# Changing a minibinder against a PadR family regulator, side chain by side chain

The surface this binder covered ran from a helix rich in charged residues, across a pair of strands with an exposed tryptophan, to a loop containing glycine and proline. It belonged to a PadR family transcriptional regulator from Microtetraspora.

Target sequence: MWEPKNLLSPCLLLLLGERPDHGYELVRRLRPLGIVDGDTSTVYRTLRSLERHGCLCSDWAPSGTGPARRVYRITAKGQAELLSWLGTLEETRRRLDYYMRRLAPLIENRRSHPDGV

Starting minibinder, 74 residues: DQSFYFSLLREMQRASSLAELERRYLSALRSLLARFRRALRSGEISPEEARRQFRAYVEATRDEYIYVKFDLID

Predicted complex (target, then binder):
């Protein structure tokens, strides 16, 4: 079974590839993707891990009237990892398409030949 | 002025244990509260703006606390 938490790292790299951001906003941006179920500590742990592995970096960024926030940015290594993950996802999509194409006739044949016909 | 806030963040970042980090985090929250109470009393800021700014600083401080916490655990 494909589990959402296996996607947390690539999703964070994707969001940071779109634009740098701070952790609270990244948690909010992840919710439409169905990756985070209200547990922010997993997101922050993953961000720290990606930073330790050199896939992103962070620095305090000032804001106009509010507090400086820690902002994360994707690195060149992180971009390479994101592209590799996108390649893996494309291969998975092709495999799923092949499976679905072969499954469709089995479902159609079942509908065409109800039980006892 | 962010210099006051950066000093609070630096104090948390210097923590070498979880117990020390917790103490410094609570101290930072107390310092933020005291500063916003003073600003409100002096009329520097409206009550609505004081609440908005205080909330933003508490949230930013918590985010940094979590960051430092996971750095210490790892």
């Amino acid at each position: 079974m494909w589990e959402p938490k296996n996607l947390l790292s690539p999703c964070l790299l994707l969001l940071l590839g779109e634009r740098p951001d701070h952790g609270y906003e990244l948690v909010r941006r992840l919710r439409p993707l169905g990756i985070v179920d209200g547990d922010t500590s997993t997101v922050y742990r993953t961000l720290r891990s990606l930073e330790r592995h050199g896939c992103l970096c962070s620095d305090w960024a000032p804001s106009g009237t509010g507090p400086a926030r820690r902002v994360y940015r994707i690195t060149a290594k992180g971009q390479a990892e994101l592209l590799s993950w996108l390649g893996t996802l494309e291969e998975t999509r092709r495999r799923l398409d092949y499976y679905m194409r072969r499954l469709a006739p089995l479902i159609e044949n079942r509908r065409s030949h109800p039980d006892g016909v | 002025d962010q210099s006051f806030y950066f000093s609070l963040l630096r104090e948390m970042q210097r923590a070498s244990s979880l117990a020390e980090l917790e103490r410094r985090y609570l101290s930072a929250l107390r310092s933020l509260l005291a500063r916003f109470r003073r600003a409100l009393r002096s009329g520097e800021i409206s009550p609505e703006e004081a609440r908005r700014q205080f909330r933003a600083y508490v949230e930013a401080t918590r985010d940094e606390y979590i960051y430092v916490k996971f750095d210490l655990i790892d």

The binder made most of its contacts through helix 3, with help from helix 1 and the chain ends. All structures and binding effects here were computed rather than measured, so they may be mistaken. Each variant was made from, and compared with, the best design up to that point, called the working design.

## Y57->F/D63->P

Binder Y57 lay against target G66 and P67, while binder D63 hydrogen-bonded to target Y44 and formed a salt bridge with R69. With Y57->F/D63->P, the predicted hold on the target was far looser.

No reliable bound arrangement emerged. Proline lacks a backbone NH and probably disrupted helix 3, although the two changes were not separated.

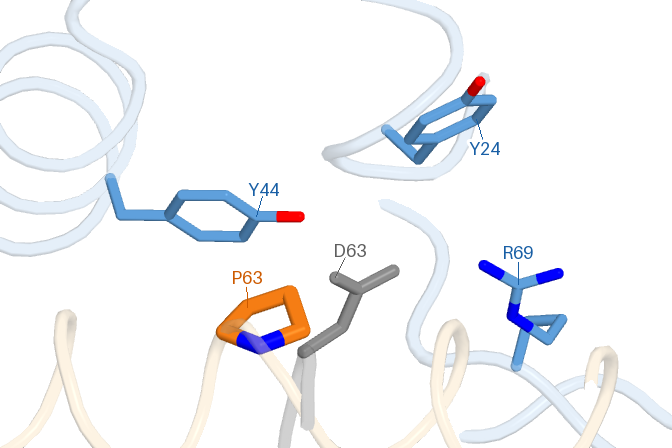
D63->P laid onto the earlier design's pose, with the old side chain gray, the new one orange and target Y24, Y44 and R69 blue. Dashes in these pictures mark polar contacts in a single prediction; the text counts only contacts that most of the models share.

## Y57->N/Y67->W

Binder Y57 touched the target loop, and binder Y67 sat among target R48, E51, R70 and Y72, hydrogen-bonding to E51. Relative to the working design, Y57->N/Y67->W lowered the predicted affinity.

The binder could not be placed with confidence. Tryptophan may have fitted the tyrosine's site poorly, asparagine may have covered the loop less well, or both.

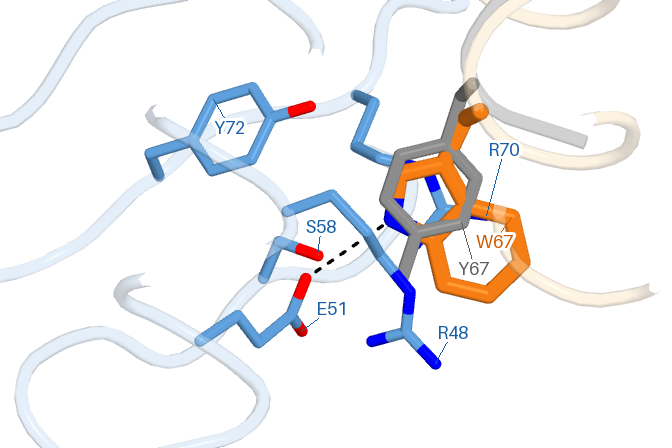
Y67->W with target R48, E51, S58, R70 and Y72.

## A60->G

Binder A60, in helix 3, rested against target P67 and R69. Applied here, A60->G was predicted to be neutral for binding, and it was not kept.

Glycine only grazed target R69, which suggested that the alanine's methyl group had contributed little.

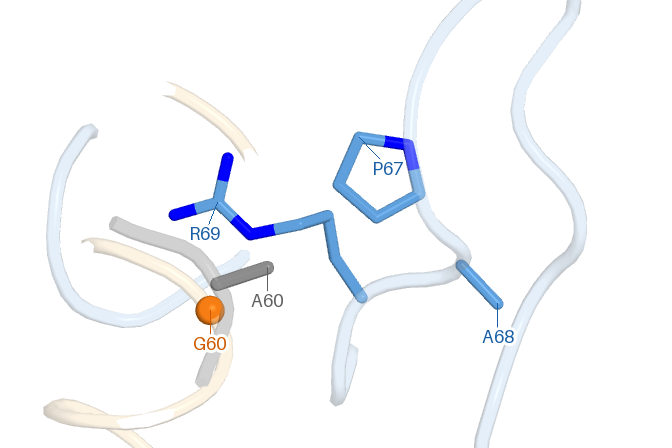
A60->G beside target P67, A68 and R69.

## Q53->R/Y67->F

The changes were Q53->R/Y67->F, both in helix 3. Binder Q53 had hydrogen-bonded to the backbone of target T65, and binder Y67 to target E51. The modelled hold was looser.

There was no trustworthy pose to inspect. Phenylalanine lacks the hydroxyl that reached target E51, a plausible cost, but the new arginine could also have been responsible.

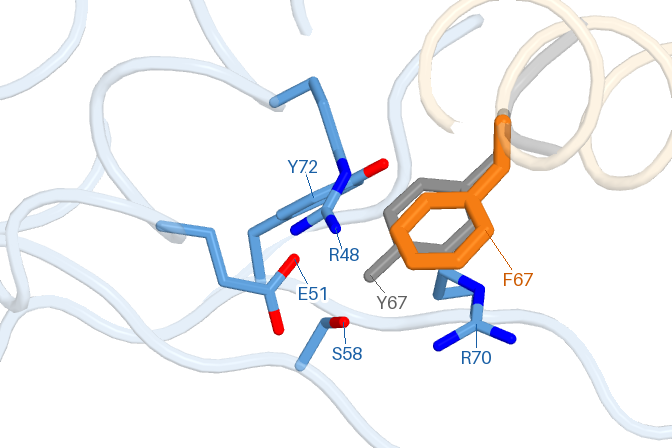
Y67->F among target R48, E51, S58, R70 and Y72.

## Q13->M

Binder Q13, in helix 1, leaned on target W60. Q13->M neither raised nor lowered the computed affinity appreciably, so glutamine stayed.

Methionine found no lasting contact, and binder E64 lost its hydrogen bond to target W60. Apparently neither that bond nor the glutamine's packing mattered much.

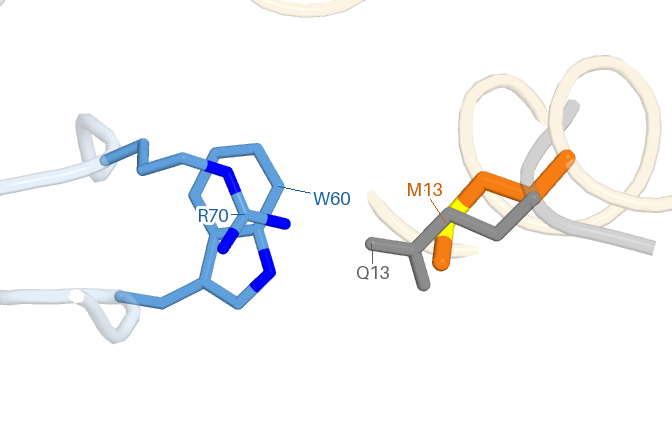
Q13->M near target W60 and R70.

## Q2->D

Near the binder's N terminus, Q2 hydrogen-bonded to the backbone of target G66 and A68 and touched P67. Q2->D was predicted to be neutral for binding and was not adopted.

Aspartate only brushed those residues, while binder E59 gained a salt bridge to target R69. That gain may have offset the lost bonds, or they may have been worth little.

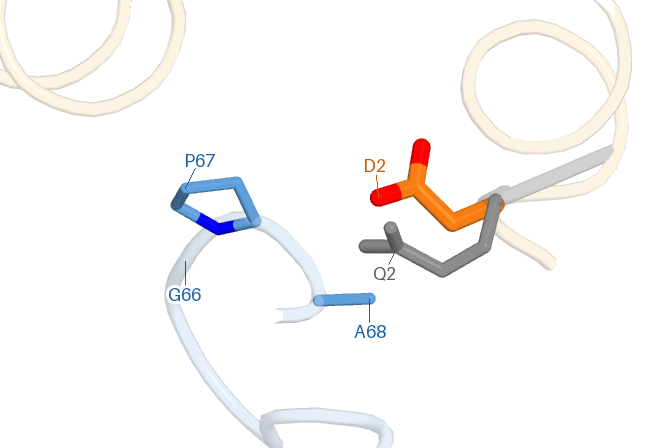
Q2->D beside target G66, P67 and A68.

## I66->L

Binder I66, in helix 3, packed against target Y44. With I66->L, the predicted hold became far tighter, and this variant became the working design.

Leucine met the same tyrosine, but new contacts appeared further along the helix. Binder E59 reached target Y24 and formed a salt bridge with R69, and binder D63 hydrogen-bonded to the backbone of target Y24. Leucine branches further from the backbone than isoleucine and favors helices more, so it may have let helix 3 seat better.

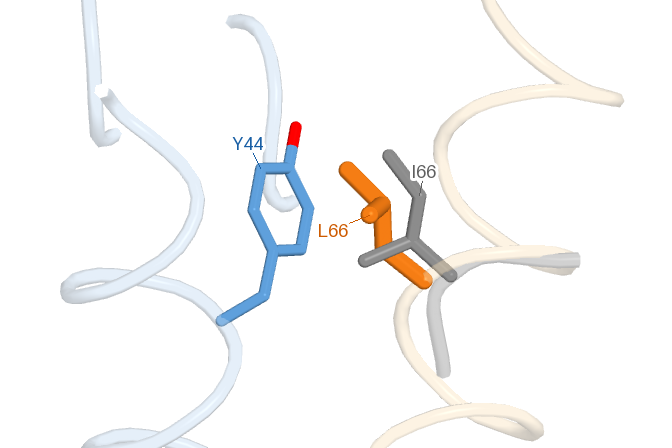
I66->L against target Y44.

## E64->K/Y67->R

Binder E64 touched target W60 and paired with R70, while binder Y67 lay between target R48 and R70. E64->K/Y67->R sharply lowered the predicted affinity.

No convincing complex was obtained. Both changes put positive charge beside target arginines, making repulsion a likely cause, though their shares were unknown.

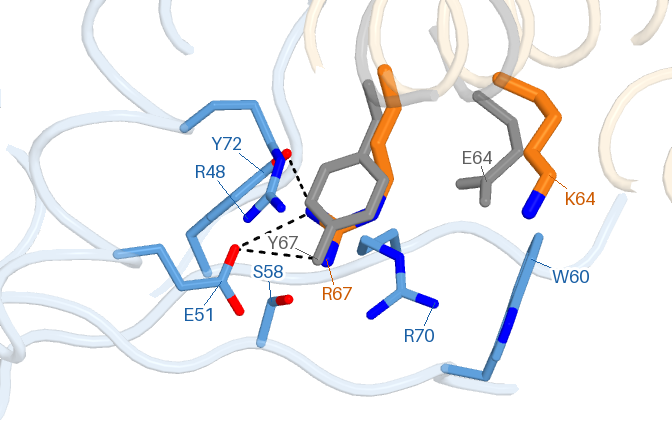
E64->K/Y67->R with target R48, E51, S58, W60, R70 and Y72.

## Y67->I

Y67->I replaced only the binder tyrosine that contacted target R48, E51, R70 and Y72. It was predicted to be detrimental to binding.

Isoleucine reached just R70 of those four. Binder D63 also lost target Y24 and binder F70 lost target R48, although binder Y57 picked up target G66. A short, branched, nonpolar side chain seemed unable to span this site or satisfy its polar groups.

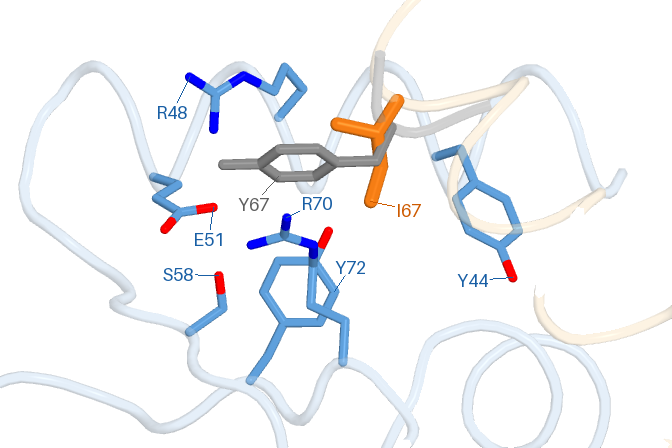
Y67->I with target Y44, R48, E51, S58, R70 and Y72.

## A60->W

The change was A60->W, at the small binder residue facing target P67 and R69. The computed hold was much looser.

The tryptophan kept both contacts and added a hydrogen bond to the backbone of target A68. However, binder Q53, E59 and D63 lost their polar links to target T65, R69 and Y24, respectively. Its bulk probably displaced helix 3, costing more than the local bond returned.

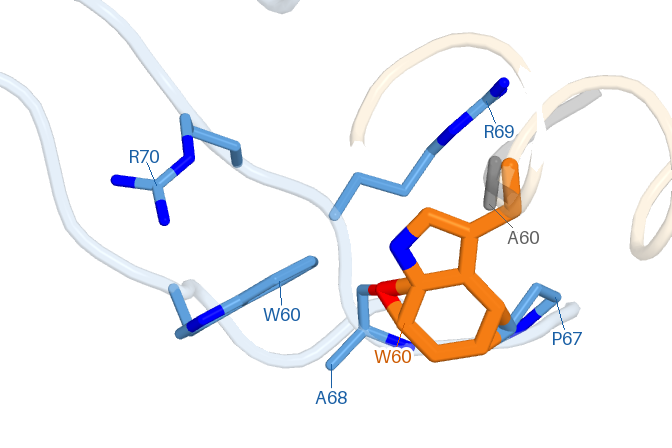
Binder A60->W with target W60, P67, A68, R69 and R70.

## Y67->H/F70->Y

Binder Y67 hydrogen-bonded to target E51, and binder F70 covered target S41, Y44, R45 and R48, with a backbone hydrogen bond to R52. Y67->H/F70->Y left the predicted affinity about level and was not carried forward.

Histidine contacted target R48 and R70 and hydrogen-bonded to Y72. The new tyrosine kept the phenylalanine's packing and bonded to target S41, without the backbone bond to R52. Binder D74 gained a salt bridge to target R52, while binder D63 stopped packing against target Y44. A polar ring may have sufficed at binder position 67, or the second change may have compensated.

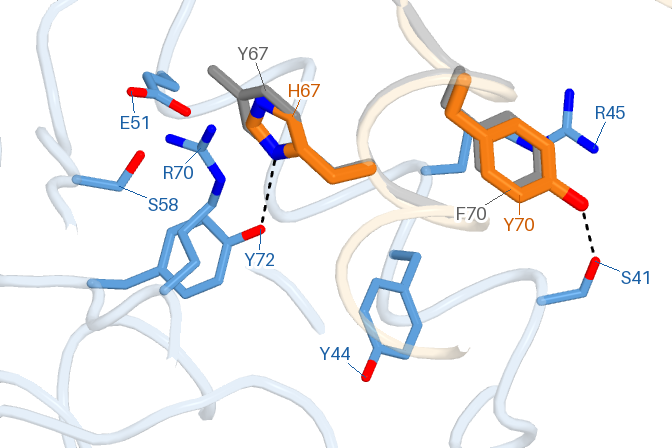
Y67->H/F70->Y with target S41, Y44, R45, E51, S58, R70 and Y72.

## Y57->W/E59->D

Binder Y57 rested on target P67, and binder E59 touched target Y24 and paired with R69. Y57->W/E59->D was expected to harm binding.

Tryptophan still met target P67, but aspartate scarcely reached R69. Binder Q53 and D63 also lost their links to target T65 and Y24. The shorter acid, the larger ring or both may have unsettled the helix.

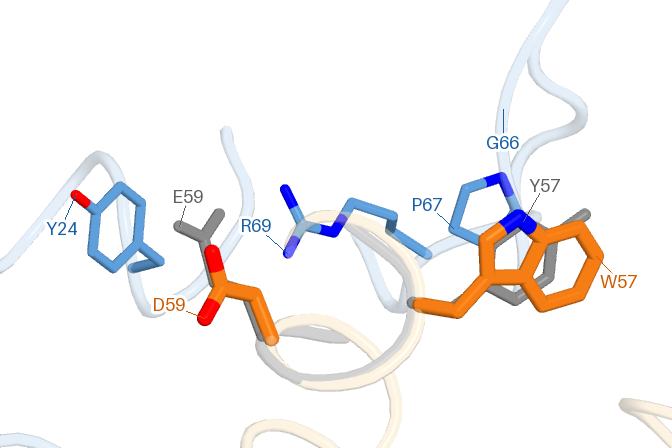
Y57->W/E59->D with target Y24, G66, P67 and R69.

## Q13->D

In the working design, binder Q13 only skimmed target W60 and R70. After Q13->D, the modelled hold was neither clearly tighter nor looser, and glutamine was retained.

Aspartate made equally faint contact, and binder D63 lost its packing against target Y24. As with methionine, the result suggested a tolerant position at the rim.

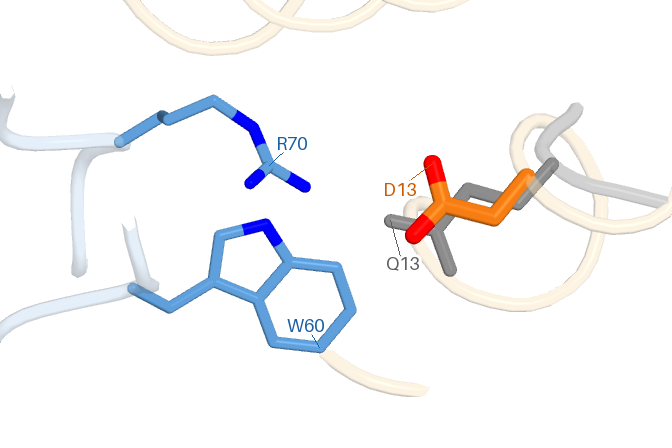
Q13->D near target W60 and R70.

## M12->I/R14->Q

Binder M12 and R14, in helix 1, had no persistent contact with the target. M12->I/R14->Q raised the predicted affinity, and both changes joined I66->L in the working design.

Neither new residue engaged the target. Binder D63 gained packing against target G23 and lost its salt bridge to R69. These contacts did not explain the improvement, and neither change was tested alone.

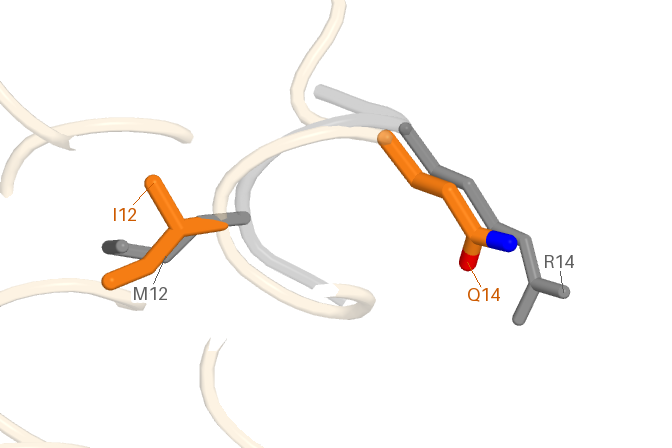
M12->I/R14->Q, with no target residue near enough to draw.

## Q2->L/A60->G

Binder Q2 bonded to the backbone of target G66 and A68, and binder A60 met target P67 and R69. Together, Q2->L/A60->G were predicted to be detrimental to binding.

Leucine made no stable contact, glycine hardly reached target R69, and binder Q53 lost its bond to target T65. Since A60->G alone had been neutral, albeit in an earlier design, leucine was the likelier cause. Given that aspartate had been tolerated, binder position 2 may have preferred a polar residue.

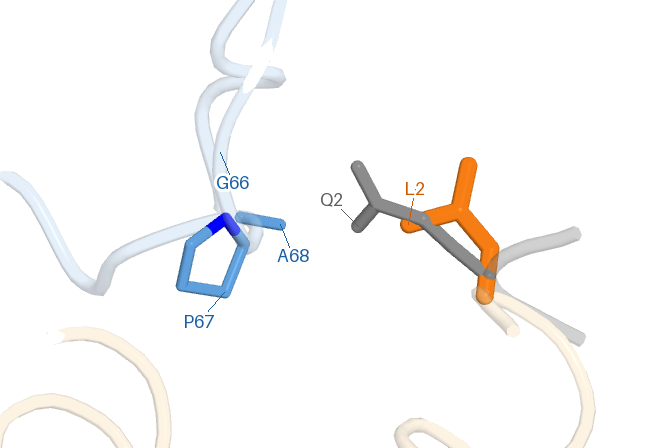
Q2->L beside target G66, P67 and A68.

## L9->I/A60->G

Binder L9, in helix 1, lay on target W60, while binder A60 faced target P67 and R69. With L9->I/A60->G, the predicted hold was tighter, and both changes entered the working design.

Isoleucine stayed on target W60, and glycine just brushed R69. Binder Y5 gained packing against target W60 and A68, plus a hydrogen bond to the A68 backbone, although binder Q53 let go of target T65. Helix 1 may have settled closer to the target. Glycine's earlier neutrality pointed toward isoleucine or the combination, but L9->I was never tried alone.

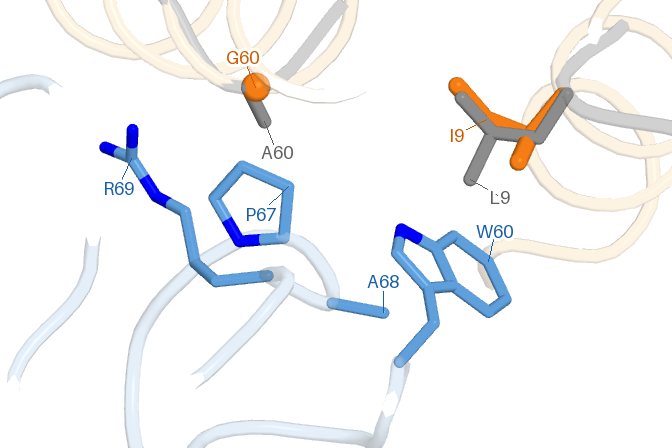
L9->I/A60->G with target W60, P67, A68 and R69.

## E59->F

Binder E59 lay against target Y24 and formed a salt bridge with R69. Relative to the working design, E59->F greatly lowered the computed affinity.

The binder's placement became uncertain. Phenylalanine removed the charge that complemented target R69 and added a rigid ring, and either could have disturbed the fit.

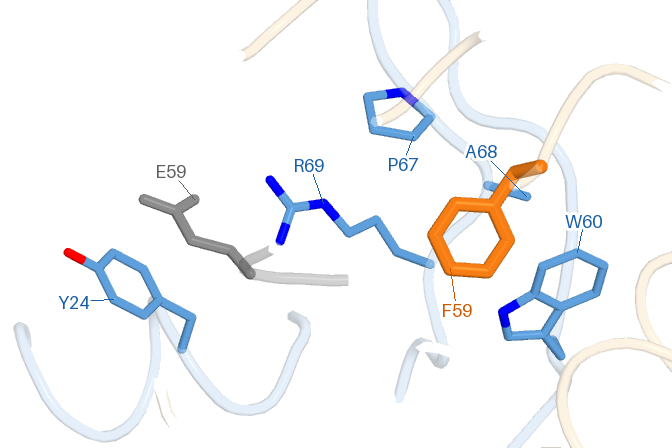
E59->F laid onto the earlier design's pose, with target Y24, W60, P67, A68 and R69.

## The resulting design and what this target wants

The best design came from the L9->I/A60->G variant and carried L9->I/M12->I/R14->Q/A60->G/I66->L in all. It was predicted to bind far better than the start, with a confidently modelled interface.

Final sequence: DQSFYFSLIREIQQASSLAELERRYLSALRSLLARFRRALRSGEISPEEARRQFRAYVEGTRDEYLYVKFDLID

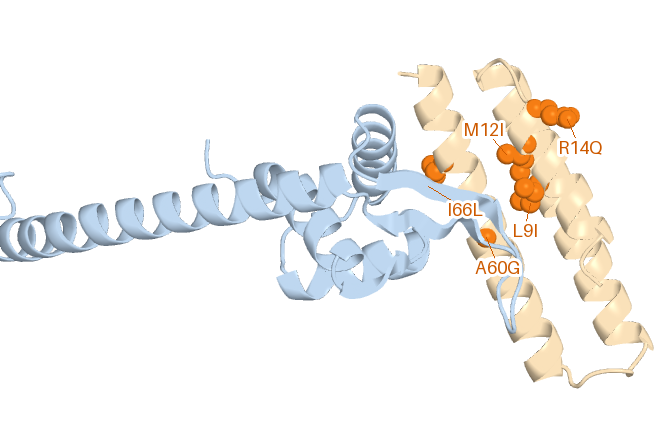
The whole final complex, with the target pale blue, the binder pale orange and side chains that differ from the start as orange spheres.

The predictions favored a binder helix that combined close packing with acids facing the target's arginines. Leucine at binder position 66, against target Y44, gave the clearest gain from a single change, and binder F70 covered the adjoining surface. Binder position 67 did best with a ring able to hydrogen-bond: tyrosine, or histidine when paired with F70->Y. Binder E59, E64, D71 and D74 paired with target R69, R70, R48 and R52, respectively, though only E59 was tested alone. Binder D63 hydrogen-bonded to target Y44 and the backbone of G23 and Y24.

Around the target's loop and W60, the predictions favored alanine or glycine at binder position 60, probably a polar residue at position 2, and hydrophobic cover from binder Y5, F6 and I9. Binder position 13 tolerated both replacements tried.

The changes they disfavored individually were tryptophan at binder position 60, phenylalanine at 59 and isoleucine at 67. From paired changes, and so less certainly, they also argued against proline within helix 3 and positive charge facing the target's arginines.